Interviewer: The site on this DUF413 domain-containing protein from Zooshikella mixes positive charges with greasy side chains and exposed backbone. How does a minibinder satisfy all three?

The target is: MSTATLSQSFNTVKRFFDDVHFPYGFQRSGFFSIRESNTLTSIGDALKALSEGSREPQSDEETNFVRVVRGEAAPSTFVEKTWMKYLNKINMEDAYTAVYFDED

The starting binder is: SEEEKEEFVEKLKGIIDELYEKLVEEIPEDYSEEQREVEKEGLKEEFEEMLEKAEKGESKEEILEEIAEMLYDFSEKLGEEFEEKYLNQ

The predicted pose of the binder on its target:
Amino acid sequence: MSTATLSQSFNTVKRFFDDVHFPYGFQRSGFFSIRESNTLTSIGDALKALSEGSREPQSDEETNFVRVVRGEAAPSTFVEKTWMKYLNKINMEDAYTAVYFDED
Amino acid sequence: SEEEKEEFVEKLKGIIDELYEKLVEEIPEDYSEEQREVEKEGLKEEFEEMLEKAEKGESKEEILEEIAEMLYDFSEKLGEEFEEKYLNQ
Repeated sequence: MSTATLSQSFNTVKRFFDDVHFPYGFQRSGFFSIRESNTLTSIGDALKALSEGSREPQSDEETNFVRVVRGEAAPSTFVEKTWMKYLNKINMEDAYTAVYFDED
Repeated sequence: SEEEKEEFVEKLKGIIDELYEKLVEEIPEDYSEEQREVEKEGLKEEFEEMLEKAEKGESKEEILEEIAEMLYDFSEKLGEEFEEKYLNQ
């Protein structure tokens, strides 16, 4: 709940959308609460970059988030739970298995 | 103190019950039954976490501030009313 001006965590300029998986937005998808939807929209661009490794974590919160997305810790914060829920929804077609075990 | 914590926990339960009913009314009318249930369950989980923080002795003001932030995601009116009632200094 820190202020964005001192950047502790997950600062980003751009709102996050995923029109491919959620053409009517997160809030109207049937999967996300209003708070989850607002979290994804406001900081999802930073979460995606951290998850992909294109942004280096700069705070303890971001470092812990990266550990969670790597499977090294269980999600514990609202941000971590929300992002993992988002990833699970977009990868439900066994894309996680295909990405990691593509020899099948 | 332990007595002050227990009094706050009991008062917080009452606050949460009232807020839950108001927030359910703020769920958009065009939500499907599935979206409505997702929202209700999310609200319950958030309020349960706040009660757990109160039981662990986290500060009353910090918990009330988290509630206010949650309310602002739904309705500026509810957030402002809550701050006026519980956080106005």

Designer: It begins by offering acids to target R28, R35 and K81, and nonpolar groups to target F31, F32 and I34. Every structure here, and every gain, loss or tie, is a computed estimate, not a measurement.

Interviewer: What happens with the binder substitutions D30→K and E39→L?

Designer: D30 forms a salt bridge with target R28, while E39 lies against target S33 and I34, hydrogen bonding to I34's backbone. The modelled interaction gets weaker, with no reliable placement of the binder. Lysine may repel R28, and leucine's side chain cannot hydrogen bond.

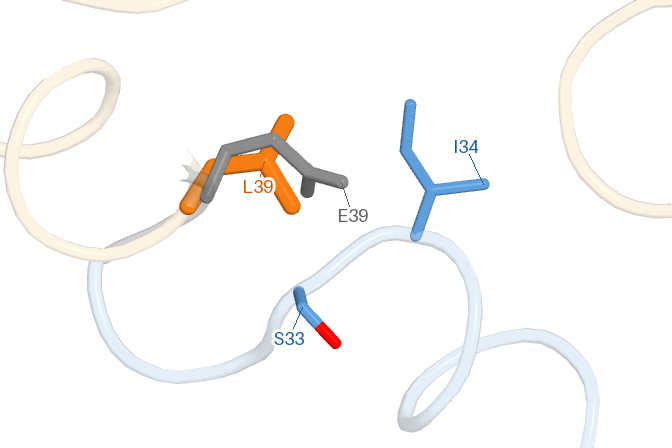
E39→L overlaid on the earlier pose near target S33 and I34, with the old side chain gray, the new orange and the target blue. These views use one predicted model apiece and draw its polar contacts as dashes; the discussion ignores those that don't recur across predictions.

Interviewer: And E46→K with M70→H?

Designer: E46 pairs with target R35 and touches target F78; M70 also meets R35. Predicted binding weakens and the pose is uncertain, plausibly because a positive charge now faces arginine.

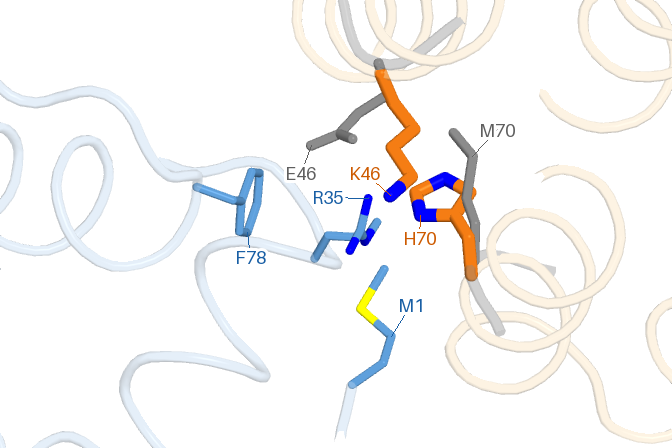
E46→K and M70→H overlaid near target R35 and F78.

Interviewer: What about D30→L and Y31→E, in the binder's loop?

Designer: D30 bridges to target R28, and Y31 rests against target Q27 and R28, hydrogen bonding to Q27. The modelled interaction weakens, leaving no dependable pose. Moving the acid along probably cannot replace both the salt bridge and the ring.

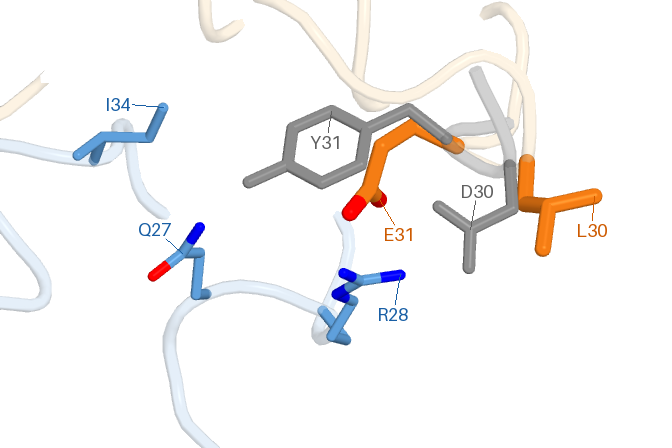
D30→L and Y31→E overlaid near target Q27, R28 and I34.

Interviewer: How do E46→M and D73→S fare?

Designer: Both acids form salt bridges with target R35. The prediction is weaker binding, without a settled arrangement, perhaps because R35 loses both partners together.

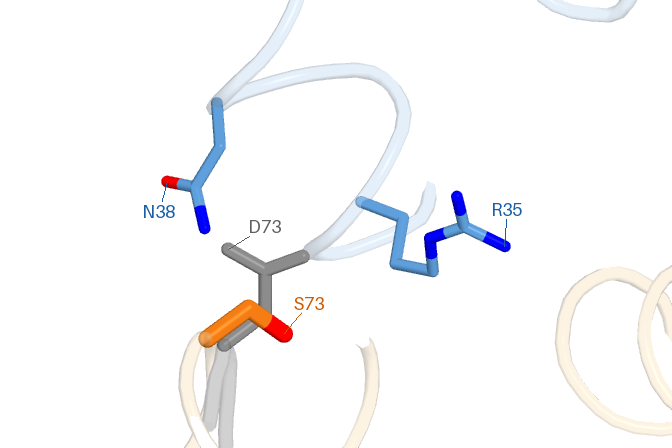
D73→S overlaid near target R35 and N38.

Interviewer: And Y31→P with E46→R?

Designer: Y31 covers target Q27 and R28, and E46 pairs with target R35. The modelled interaction gets weaker, and the docking is unclear. Proline may distort the loop, while arginine likely repels R35.

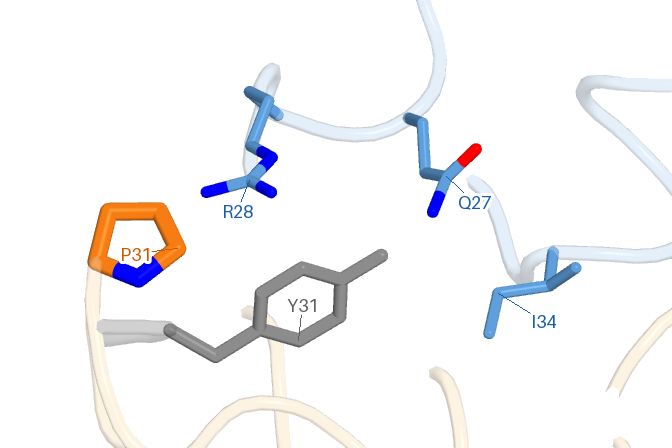
Y31→P overlaid near target Q27, R28 and I34.

Interviewer: What of E34→L and E39→F?

Designer: Binder E34 grazes target G30, and E39 bonds to target I34's backbone. Predicted binding is weaker, with no trustworthy pose. Losing that hydrogen bond may again matter.

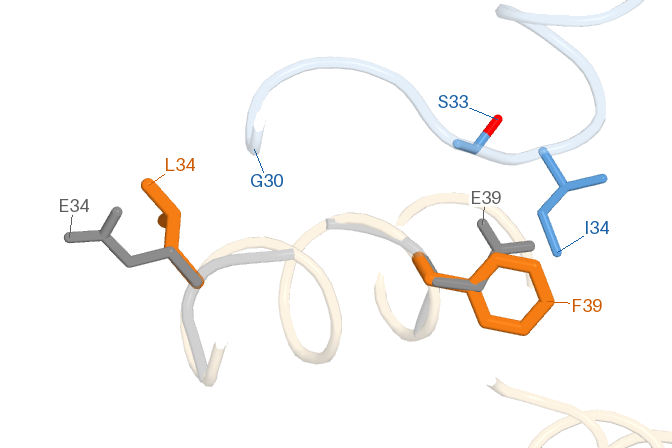
E34→L and E39→F overlaid near target G30, S33 and I34.

Interviewer: What do G42→S and D73→V do?

Designer: G42 has no lasting contact, and D73 bridges to target R35. The modelled interaction gets stronger, making this the running best. S42 hydrogen bonds to target S33, and V73 nestles against target I34 and R35, though M70 loses touch with R35. Covering I34 and arginine's hydrocarbon stem may outweigh the lost salt bridge.

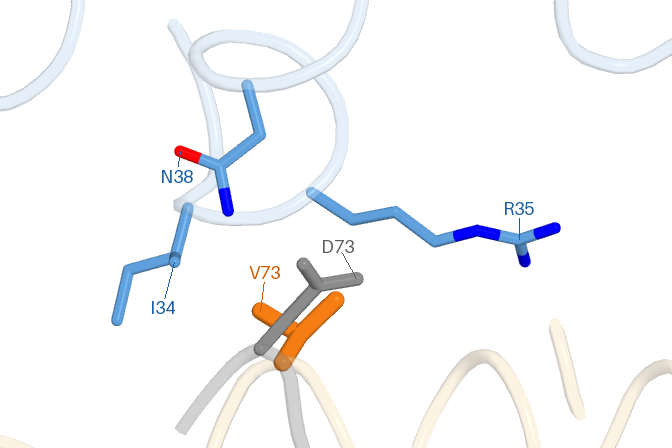
D73→V beside target I34, R35 and N38.

Interviewer: From there, S42→R and E69→S?

Designer: S42 bonds to target S33, and E69 brushes target R35. The modelled interaction becomes much weaker, and the binder has no clear seat. Arginine is probably too large where glycine and serine fit.

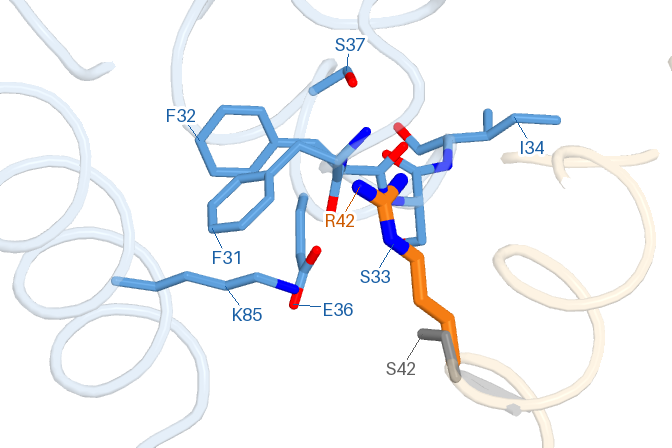
S42→R overlaid near target F32, S33, I34 and E36.

Interviewer: And Y72→I with E83→Q?

Designer: Neither holds the target steadily. Predicted strength is about unchanged, so the running best stays. The replacements make no steady contact either, and binder F74 slips off target I34 at no evident cost.

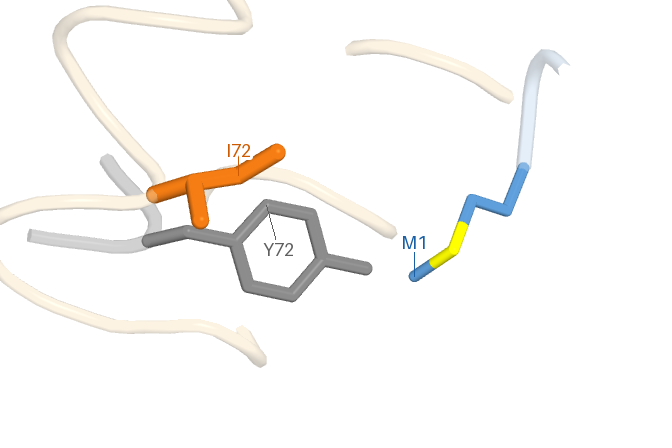
Y72→I near target M1.

Interviewer: What about E39→M and E46→F?

Designer: E39 bonds to target I34's backbone, and E46 meets target R35 and F78. Modelled binding gets far weaker, with the pose unresolved. Greasy side chains apparently cannot stand in for these polar contacts.

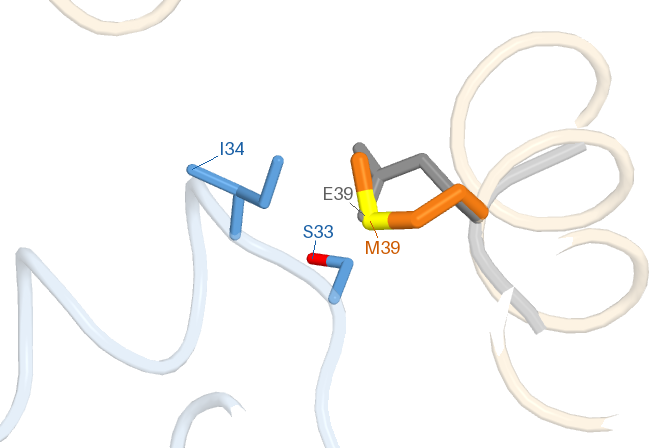
E39→M overlaid near target S33 and I34.

Interviewer: How about Y31→F and S42→G?

Designer: Y31 now touches target R28 and I34 and hydrogen bonds to target Q27; S42 bonds to target S33. The modelled interaction holds about level, and neither substitution is kept. Binder F31 lies against Q27 and I34, G42 has no stable contact, and binder Q35 leaves target G30. Both hydroxyls seem dispensable, hinting that V73 drove the earlier gain.

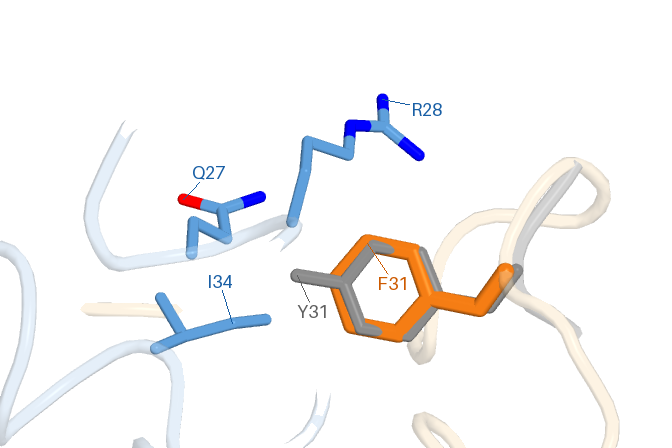
Y31→F beside target Q27, R28 and I34.

Interviewer: And E65→I with Y72→L?

Designer: Neither has a persistent target contact. The modelled interaction weakens and the placement becomes doubtful, which the contacts don't explain.

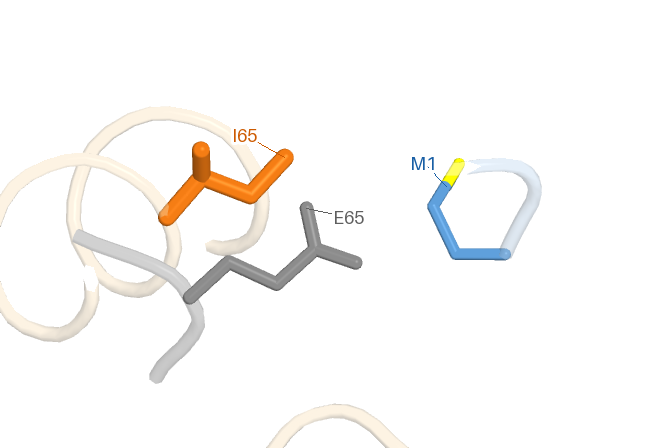
E65→I near target M1.

Interviewer: What comes of E46→L and V73→T?

Designer: E46 pairs with target R35, and V73 covers target I34 and R35. Predicted binding is much weaker, with no convincing pose. Leucine removes a charge and threonine puts a hydroxyl in a greasy contact; either could be responsible.

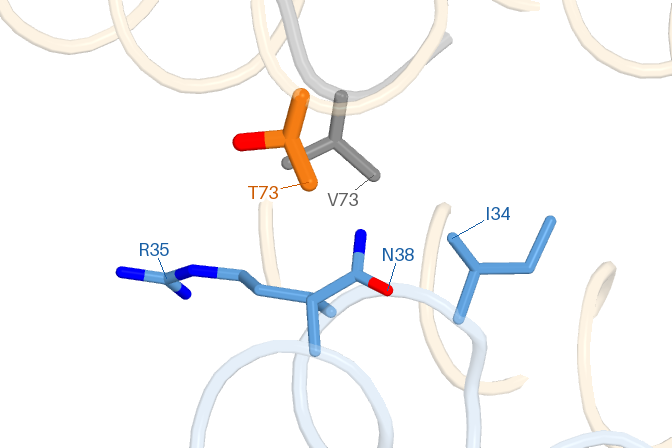
V73→T beside target I34, R35 and N38.

Interviewer: And D30→Q with V73→Q?

Designer: D30 bridges to target R28, while V73 sits against target I34 and R35. The modelled interaction weakens sharply, and no pose is credible. Glutamine lacks aspartate's charge and likely fits valine's spot poorly.

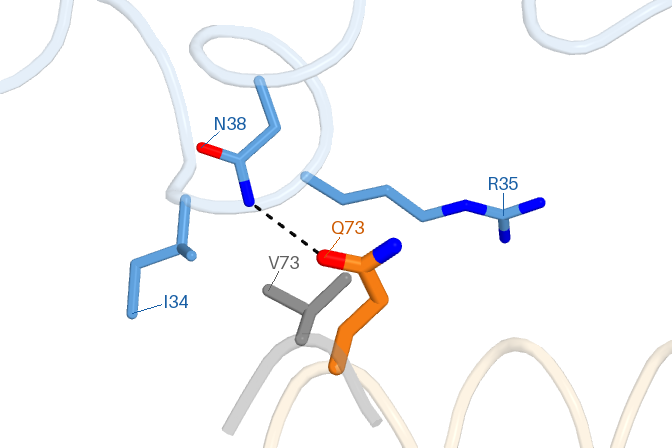
V73→Q beside target I34, R35 and N38.

Interviewer: What about E26→K and M70→I?

Designer: Neither residue keeps a target contact at this stage. The modelled interaction strengthens, and both enter the running best. I70 leans on target R35, K26 stays clear, and binder Q35 loses target G30. Branched isoleucine may brace arginine's stem better than flexible methionine, though its effect isn't isolated.

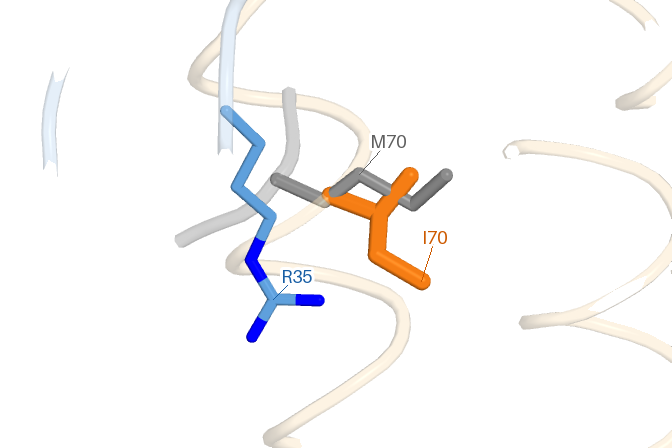
M70→I beside target R35.

Interviewer: Then S42→L and E69→Q?

Designer: S42 now only skims target S33, while E69 forms a salt bridge with target R35. The prediction is far weaker binding, with no secure placement. Leucine may crowd the interface, and glutamine gives up the charge.

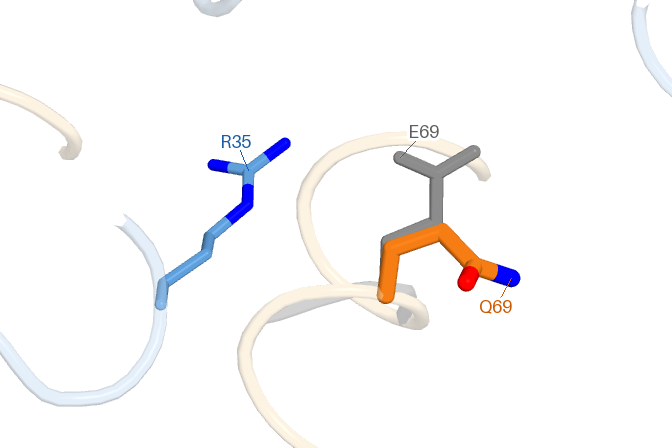
E69→Q overlaid near target R35.

Interviewer: And Y31→F with V38→T?

Designer: Y31 bonds to target Q27 and touches target R28 and I34; V38 meets target F32. The modelled interaction gets stronger, so both are carried forward. Binder F31 rests against Q27 and I34, while T38 keeps F32 and hydrogen bonds to target G30's backbone. D30's bridge to R28 disappears. Threonine adds a hydroxyl to valine's shape, a plausible source of the gain, though phenylalanine may contribute.

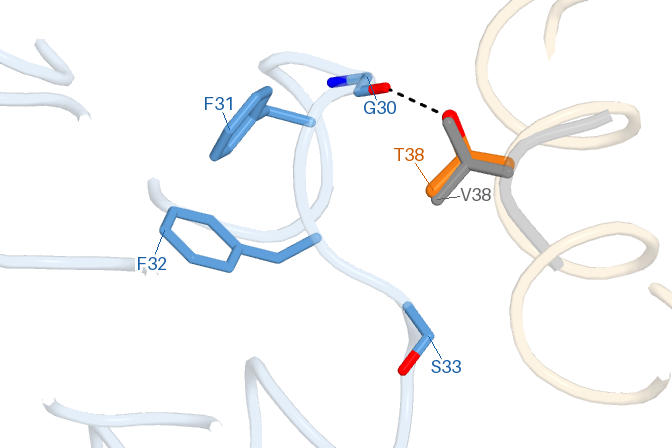
V38→T beside target G30, F31, F32 and S33.

Interviewer: What about K5→R and K53→A?

Designer: Neither lysine engages the target steadily. Modelled binding gets weaker, so the running best stands. The replacements make no steady contact either, leaving the loss unexplained.

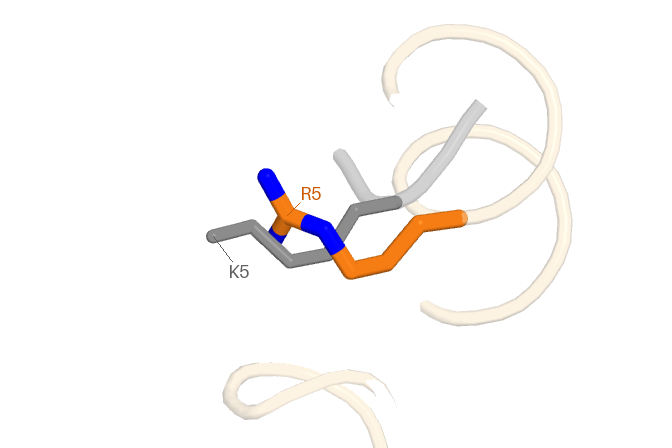
K5→R, with no target residue close enough to draw.

Interviewer: Which design is best overall?

Designer: The one combining E26→K, Y31→F, V38→T, G42→S, M70→I and D73→V. Its predicted interaction is far stronger than the start's, with a confidently modelled interface.

Its sequence is: SEEEKEEFVEKLKGIIDELYEKLVEKIPEDFSEEQRETEKESLKEEFEEMLEKAEKGESKEEILEEIAEILYVFSEKLGEEFEEKYLNQ

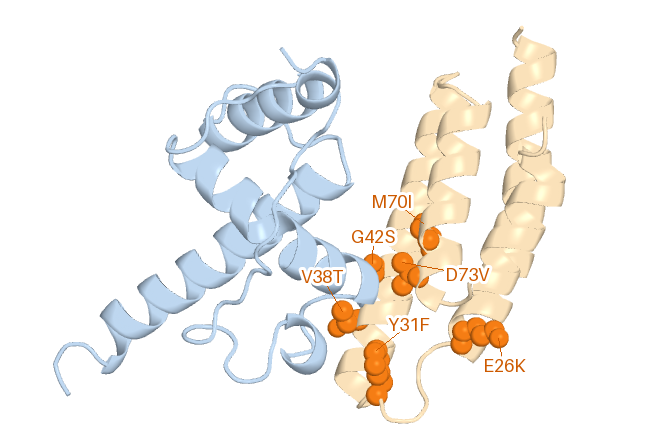
The final complex, with the target pale blue, the binder pale orange and changed side chains as orange spheres.

Interviewer: So what does this target want?

Designer: The predictions favor surrounding target R35 with both charge and grease: binder E46, E66 and E69 form salt bridges, while I70 and V73 lie against it. Target I34 suits nonpolar cover from V73 and the binder's F31 ring, and target K81 pairs with E49. Exposed target backbone takes polar partners: binder Q35 for Q27, T38 for G30 and E39 for I34.

They favor keeping binder position 42 small, and avoiding nonpolar residues at 39, positive or nonpolar ones at 46, and serine, threonine or glutamine at 73. Replacing D30 or E69 also accompanies predicted losses, although D30's salt bridge is absent in the end. Since substitutions come in pairs, each preference is an inference.